# Antibody Fv variants against holo-[acyl-carrier-protein] synthase

The target is holo-[acyl-carrier-protein] synthase from Pleomorphochaeta sp. The site comprises a largely helical stretch near the N-terminus and a few residues farther along the chain, and it mixes charged, polar and hydrophobic side chains.

Target sequence: MNKIGVDIVNIERISKLNDYAIKRLFNKVEVDKANSITNEKSRVEFLAGRFAAKEALAKALGVGFTKLIPSEIVITNLDSGQPEIKIEGKTLDAYPNLEMQVSISHDYPCAVAVVLVEDLNGKS

Starting Fv sequence: VH: QVQLVQSGAEVKKPGASVKVSCKASGYTWYFKSIHWVRQAPGQRLEWMGWIKPKRYRTKYSQKFQGRVTITRDTSASTAYMELSSLRSEDTAVYYCAGPGDADEDYEPPHYWGQGTLVTVSS VL: DIQMTQSPSTLSASVGDRVTITCRASQSIFVFMAWYQQKPGKAPKLLIYDTTEKPSGVPSRFSGSGSGTEFTLTISSLQPDDFATYYCQQEYTYDDTFGQGTKVEIK

Backbone model:
């Protein structure tokens, strides 16, 4: 067990992001899911939770988004509704051996995420 | 090559309106988001708003909300910016700008029109 | 709203000098910072986006760095073509906020 990260995000600030920032901060899967949410408040809360999770991972690893590409950090839901966090692309190339767990909650005006990460490092 | 060509300079009196055009050519897609930015003499660049190609959604800077209208004519590959209730402080060069050719619009405004000087004087 | 503050407002330099221009955002904009060059009577030209990325055709002497709230544009060896005004811009929110500009003048 290596590191824990937590982040709290003001939901209203997420509503102000431009489309360019959205495309760079979120994976296409997350964007597509957000676009399927018709209620605007729920859609912004959904995005705020994902954003908080990406920030929490960065904090857990002790790096900024100069090392992690936010759109390559992908949060999805299992059939149970439980969130799952994975990385892909160049971010996976840089961190090939992470085991991660995530929990997300929101209560207006905030979303919060906690990430537990273990770097299983060293098979190279 | 992408070009954004703007209408010519205009002289207006206080209280009038001005409508500046921006014709796009050379985009591999028909038209992307178009931004409007102005610059008063000796002042910083000032973002006014944008219009998206899909459903022609617009966003305006709060400073210009209520006075600016941005539209587009897809058949003419042209965007328009109209500023009403002109004041002497609105004397500026008005630019249109659009993103690069990347499919996802990952670049900020890369292509700029030549600018349109609008002079407001009594 | 996110306020962008550039420094210095004016900078005198000679050809060959290393020039550094700083931009501070009033709140974190992550890496969504752009830099533009503008010469008198001309439209702005994009030099840097996403803090460090250069469009094709921008000379190697231009570089950007920073993250969060503090960002810099560096010209490693100033050339005659580089005397111009430089602007930072945040691309994080839909209100695209510009800095007030930095004029680079010949000493």
């Amino acid at each position: 067990m290596n590191k824990i990260g937590v982040d709290i995000v003001n939901i209203e600030r997420i509503s102000k992001l431009n489309d360019y920032a959205i495309k760079r901060l979120f994976n296409k899967v997350e964007v597509d899911k957000a676009n399927s949410i018709t209620n605007e408040k729920s859609r912004v809360e959904f995005l705020a939770g994902r954003f908080a999770a990406k920030e929490a991972l960065a904090k857990a690893l002790g790096v900024g988004f100069t090392k992690l590409i936010p759109s390559e950090i992908v949060i999805t839901n299992l059939d149970s509704g439980q969130p799952e966090i994975k990385i892909e692309g160049k971010t996976l190339d840089a961190y090939p051996n992470l085991e991660m767990q995530v929990s997300i909650s929101h209560d207006y005006p905030c979303a919060v995420a906690v990430v537990l990460v273990e770097d299983l490092n060293g098979k190279s | 090559q992408v070009q954004l060509v703007q209408s010519g300079a205009e002289v207006k009196k206080p209280g009038a309106s001005v409508k500046v055009s921006c014709k796009a050519s050379g985009y591999t897609w028909y038209f992307k988001s178009i931004h409007w930015v102005r610059q008063a003499p000796g002042q910083r660049l000032e973002w006014m708003g944008w219009i998206k190609p899909k459903r022609y959604r617009t966003k305006y800077s709060q400073k210009f909300q209520g006075r600016v209208t941005i539209t587009r004519d897809t058949s003419a590959s042209t965007a328009y910016m109209e500023l009403s209730s002109l004041r002497s402080e609105d004397t500026a060069v008005y630019y249109c700008a659009g993103p690069g050719d990347a499919d996802e619009d990952y670049e900020p405004p890369h292509y700029w029109g030549q600018g349109t000087l609008v002079t407001v004087s009594s | 709203d996110i306020q962008m503050t550039q420094s210095p407002s004016t900078l005198s330099a000679s050809v060959g000098d290393r020039v550094t221009i700083t931009c501070r955002a009033s709140q974190s904009i992550f890496v969504f910072m752009a830099w533009y060059q503008q010469k008198p009577g001309k439209a702005p030209k994009l030099l840097i986006y996403d803090t460090t990325e250069k469009p094709s055709g921008v000379p190697s002497r231009f570089s950007g760095s920073g993250s969060g709230t503090e960002f810099t544009l560096t010209i490693s060896s100033l050339q005659p073509d580089d005397f111009a005004t430089y602007y930072c811009q945040q691309e994080y929110t839909y209100d695209d906020t510009f800095g007030q500009g930095t004029k680079v003048e010949i000493k």

Every structure and outcome described here is a model prediction, and none comes from an experiment. Binder residues are marked VH or VL and numbered sequentially along each chain. Each mutant is made from, and compared with, the best design so far, called the working design.

(1) The first mutant combines VH glutamate 107 to valine, VL phenylalanine 30 to arginine and VL threonine 93 to leucine. VH Glu107 grazes target Tyr20, VL Phe30 lies against target Phe51, Glu55 and Phe65, and VL Thr93 contacts target Lys16 and Asn18. Introduced together, the replacements leave predicted affinity about the same and are not kept. VL Arg30 forms a salt bridge with target Glu55 but loses Phe51 and approaches the positive Arg13, while VL Leu93 shifts to target Leu17. Gains and losses may cancel.

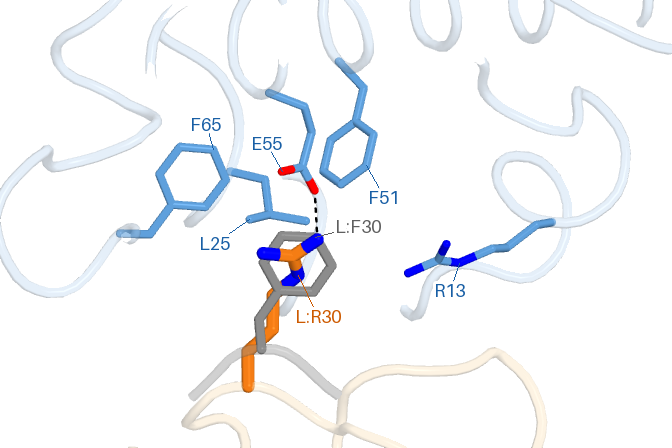
VL phenylalanine 30 to arginine is shown near target Arg13, Phe51, Glu55 and Phe65, with the old side chain gray, the new one orange and target residues blue. Here and below, any dashes link polar atoms that lie close in one sampled model; the text goes by what most predictions agree on, which may be fewer bonds.

(2) VH glutamate 104 to glutamine alters a CDR-H3 residue that has no stable contact with the target. The binder carrying it roughly matches the working design in predicted binding, and the replacement is set aside. The glutamine also finds no lasting partner, which suggests that this charge matters little in this design.

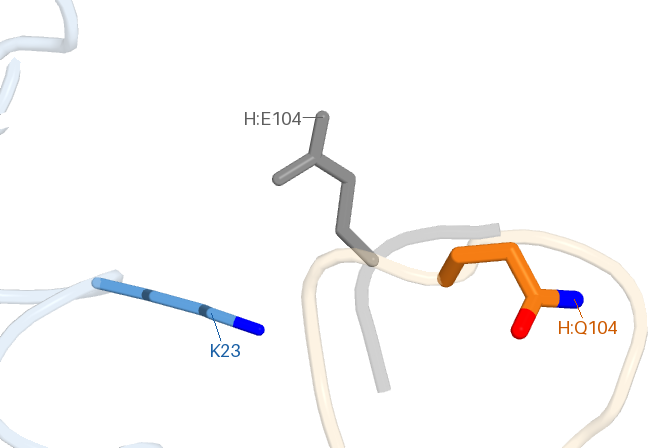
VH glutamate 104 to glutamine is shown with target Lys23.

(3) VL serine 28 to proline changes a CDR-L1 residue that only brushes target Arg13. The binder bearing it is predicted to engage the target more tightly and becomes the working design. Proline touches Arg13 just as lightly, so the contacts do not explain the gain. Its ring may steady the loop by restricting the backbone.

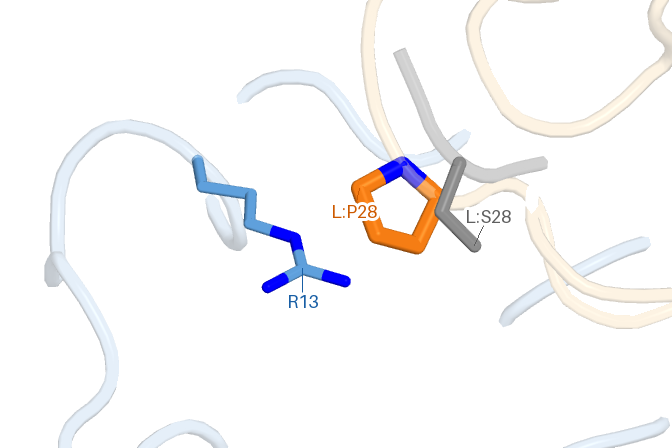
VL serine 28 to proline is shown beside target Arg13.

(4) VH tyrosine 106 to arginine replaces a CDR-H3 ring that rests on target Tyr20. The replacement reduces predicted affinity and is dropped. The arginine makes a backbone hydrogen bond with target Arg24, but it brings like charges together and no longer lies against Tyr20. Both repulsion and lost aromatic packing could contribute.

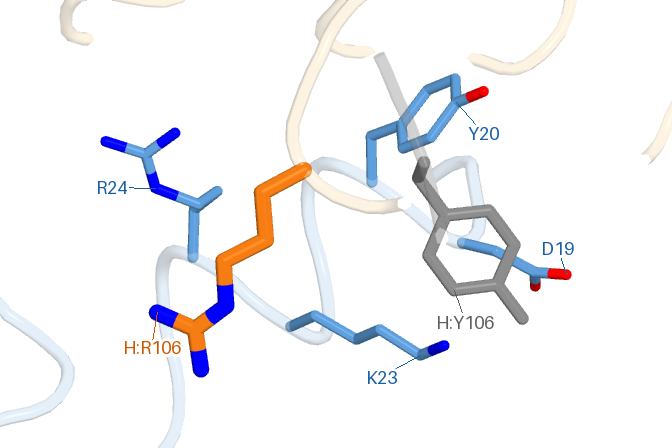
VH tyrosine 106 to arginine is shown with target Asp19, Tyr20, Lys23 and Arg24.

(5) VL tyrosine 94 to aspartate changes a CDR-L3 residue that sits against target Lys16 and Asn18. This mutant underperforms the working design in predicted binding, so tyrosine stays. Its placement on the target is too uncertain for contacts to be read. A short, charged side chain may be unable to supply the packing of the ring, even with a lysine nearby.

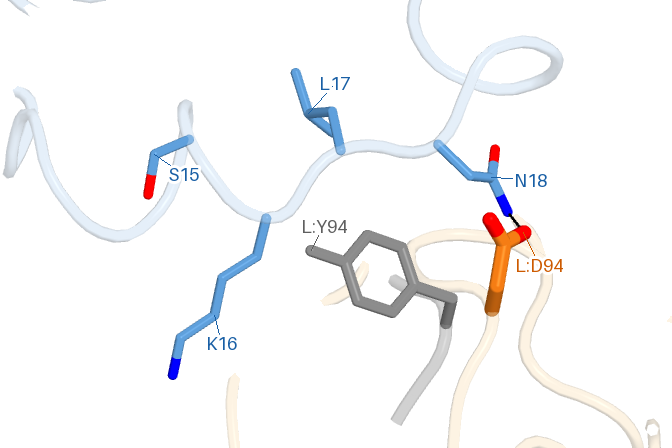
VL tyrosine 94 to aspartate is shown along target Ser15 to Asn18.

(6) VL tyrosine 92 to leucine affects a CDR-L3 residue that touches target Leu17 and Leu25 and shares a main-chain hydrogen bond with Asn18. With this replacement, predicted binding gets better, and the mutant becomes the working design. Leucine keeps the hydrogen bond and the Leu17 contact but not Leu25, and VL Tyr94 stops packing against target Asn18. Added contacts therefore do not explain the gain, though a smaller aliphatic side chain may fit this hydrophobic spot more easily.

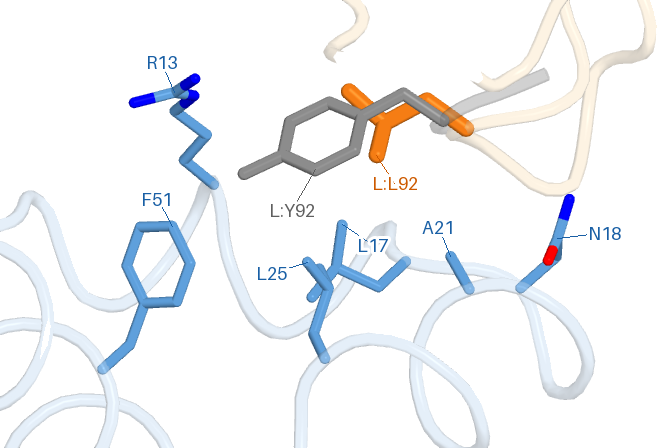
VL tyrosine 92 to leucine is shown among target Leu17, Asn18, Ala21 and Leu25.

(7) This mutant combines VH glutamate 107 to tryptophan, VL phenylalanine 30 to tyrosine, VL glutamate 91 to valine and VL tyrosine 94 to isoleucine. Beforehand, VH Glu107 skims target Tyr20, VL Phe30 meets target Phe51 and Phe65, and VL Glu91 and Tyr94 make backbone hydrogen bonds with target Asn18 and Lys16, respectively. Introduced into the binder, the set gives improved predicted affinity and is carried forward.

VL Tyr30 keeps the aromatic packing and adds hydrogen bonds to target Arg13 and Glu55, as suits a hydroxyl that can both donate and accept. VL Val91 and Ile94 retain the backbone bonds and add packing against target Tyr20 and Asn18, respectively, while VH Trp107 stays peripheral. No single replacement can be given the credit.

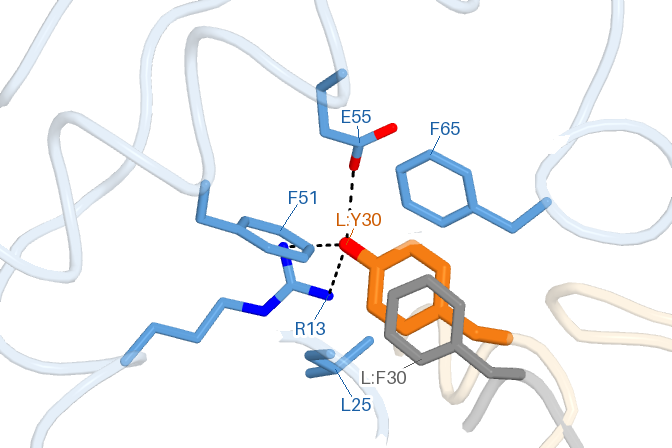
VL phenylalanine 30 to tyrosine is shown with target Arg13, Phe51, Glu55 and Phe65.

(8) VL threonine 93 to glutamate is paired with VL aspartate 96 to leucine. The threonine lies against target Lys16 and makes a backbone hydrogen bond with Asn18, which the aspartate scarcely reaches. The binder carrying both outperforms the working design in predicted binding and takes its place. The contacts are essentially unchanged and leave the result unexplained. Attraction between VL Glu93 and target Lys16 is one possibility, and removal of a charge near Asn18 is another.

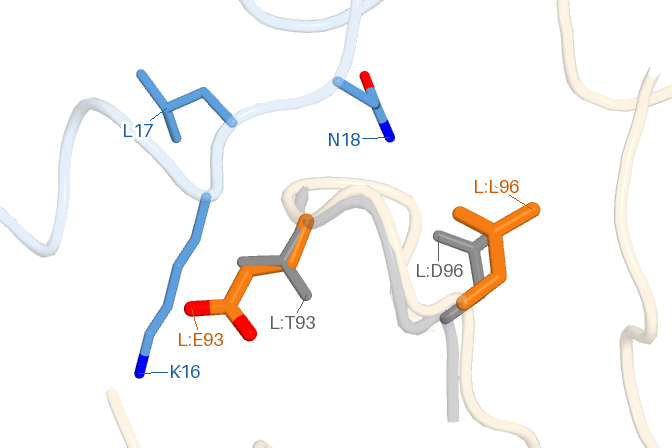
VL threonine 93 to glutamate and VL aspartate 96 to leucine are shown with target Lys16, Leu17 and Asn18.

(9) VL isoleucine 94 to glutamine alters a residue that lies along target Lys16, Leu17 and Asn18 and bonds to the Lys16 main chain. The mutant is predicted to engage the target about as tightly as the working design does, and isoleucine remains. Glutamine adds hydrogen bonds to the backbone of target Ser15 and Leu17 but loses the Leu17 packing, and VL Gln27 gains a hydrogen bond to target Arg13. The new bonds may only repay the lost packing and the cost of stripping water from an amide.

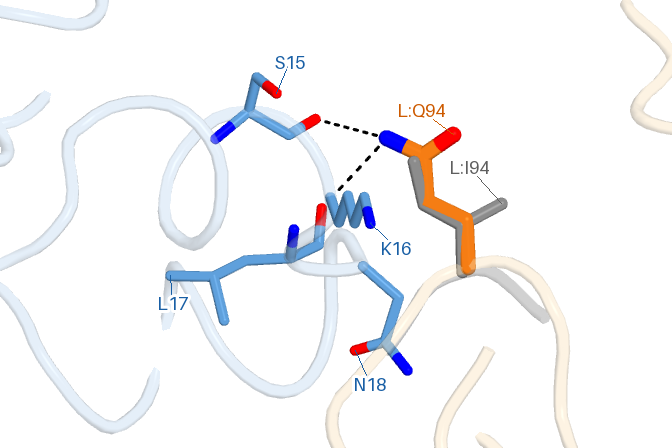
VL isoleucine 94 to glutamine is shown along target Ser15 to Asn18.

(10) VL valine 91 to methionine lengthens a residue that touches target Tyr20 and makes a backbone hydrogen bond with Asn18. The replacement is about neutral for predicted affinity and is not adopted. Methionine keeps the bond but gives up Tyr20, which VH Trp107 and VL Asp50 now pack against. These residues may make up the difference.

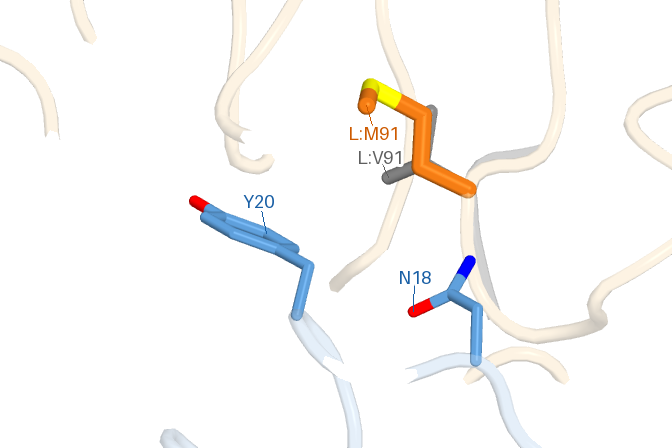
VL valine 91 to methionine is shown with target Asn18 and Tyr20.

(11) This mutant carries VL proline 28 to aspartate, VL aspartate 50 to serine and VL isoleucine 94 to proline. At this stage VL Pro28 has a backbone hydrogen bond with target Arg13, VL Asp50 bonds to target Tyr20, and VL Ile94 pairs with the main chain of target Lys16. Predicted binding falls far below that of the working design, and the set is discarded. No reliable arrangement of the complex emerges, so the cause is uncertain. Proline lacks an amide hydrogen and could disturb the main-chain pairing, but the other replacements also remove residues that contact the target.

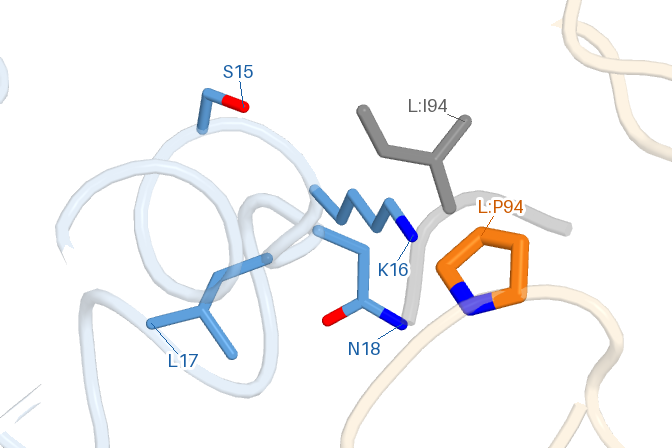
VL isoleucine 94 to proline is shown along target Ser15 to Asn18.

(12) VH aspartate 103 to glutamate accompanies VL phenylalanine 32 to leucine. The aspartate has no persistent target contact, whereas the phenylalanine nestles among target Tyr20, Ala21, Arg24 and Leu25. For this pair, predicted binding gets worse, and neither is kept. VL Leu32 reaches the same residues and VH Glu103 remains unengaged, so no lost partner accounts for the decline. Leucine may cover this surface less fully than a flat ring, although an effect of the VH replacement cannot be excluded.

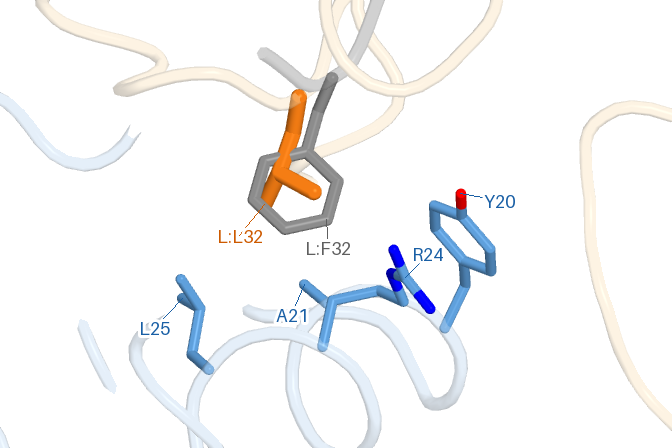
VL phenylalanine 32 to leucine is shown among target Tyr20, Ala21, Arg24 and Leu25.

(13) This mutant combines VH lysine 52 to arginine, VH tyrosine 106 to isoleucine, VL aspartate 50 to alanine and VL isoleucine 94 to leucine. In that order, the old residues form a salt bridge with target Asp19, brush Tyr20, hydrogen-bond to Tyr20 and lie along Lys16 to Asn18. Introduced together, the replacements compromise predicted affinity, and the working design stands.

VH Arg52 keeps the salt bridge, VH Ile106 packs against target Asp19 and Tyr20, and VH Glu104 gains a salt bridge with target Arg24. However, VL Ala50 loses target Tyr20, VL Leu94 packs only against target Asn18, and VL Glu93 loses its backbone bond to that residue. The VL losses may outweigh the VH gains.

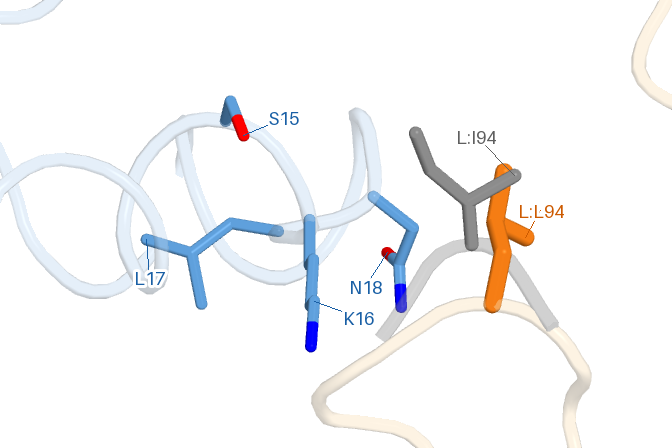
VL isoleucine 94 to leucine is shown along target Ser15 to Asn18.

(14) VH glycine 100 to proline, VH tryptophan 107 to tyrosine and VH proline 108 to leucine all fall in CDR-H3. The glycine has no stable target contact, the tryptophan grazes target Tyr20, and the proline rests on that ring. The binder carrying all three outperforms the working design in predicted binding and replaces it. VH Tyr107 packs against target Asn18, VH Pro100 and Leu108 make no lasting contact, and VL Val91 loses target Tyr20. These contacts do not readily explain the gain, which may reflect a change in loop shape or stiffness.

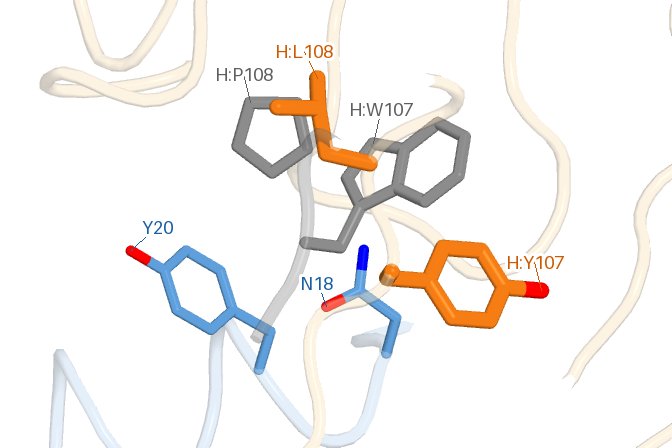
VH tryptophan 107 to tyrosine and VH proline 108 to leucine are shown with target Asn18 and Tyr20.

Mutant 14 is the best design overall and builds on the replacements kept from mutants 3, 6, 7 and 8. Its predicted binding is far better than that of the starting Fv, and its interface is modelled with confidence.

Final Fv sequence: VH: QVQLVQSGAEVKKPGASVKVSCKASGYTWYFKSIHWVRQAPGQRLEWMGWIKPKRYRTKYSQKFQGRVTITRDTSASTAYMELSSLRSEDTAVYYCAGPPDADEDYYLPHYWGQGTLVTVSS VL: DIQMTQSPSTLSASVGDRVTITCRASQPIYVFMAWYQQKPGKAPKLLIYDTTEKPSGVPSRFSGSGSGTEFTLTISSLQPDDFATYYCQQVLEIDLTFGQGTKVEIK

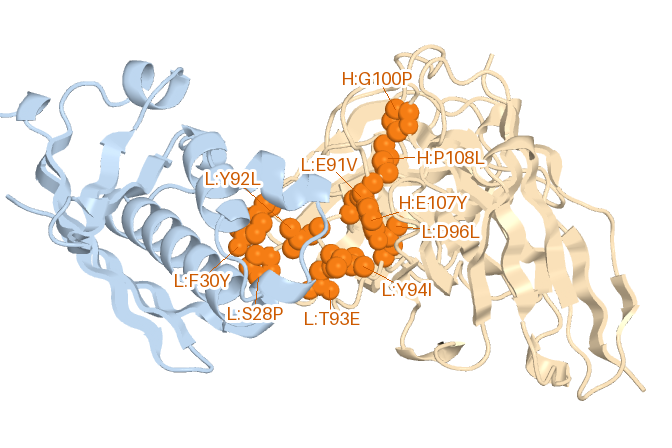
The final complex is shown with the target pale blue, the binder pale orange and the side chains that differ from the start as orange spheres.

The predictions favor an interface carried mainly by VL. Residues 91 to 94 of VL follow target Lys16 to Asn18 through backbone hydrogen bonds, with leucine preferred to tyrosine at 92 and isoleucine or glutamine serving about equally at 94. The favored CDR-L1 has proline at VL 28, tyrosine at VL 30 against target Phe51, Glu55 and Phe65, and phenylalanine at VL 32 against target Tyr20, Ala21, Arg24 and Leu25. Complementary charges complete the site: VL Asp50 pairs with target Arg24 and bonds to Tyr20, and VH Lys52 pairs with target Asp19. VH Tyr106 and Tyr107 add packing against target Tyr20 and Asn18. Among the retained replacements, only VL Pro28 and Leu92 show a predicted benefit in isolation.

The predictions disfavor arginine at VH 106, near target Arg24, and aspartate at VL 94. Less certainly, because the evidence comes from combined replacements, they also argue against proline at VL 94, loss of the ring at VL 32 and removal of VL Asp50.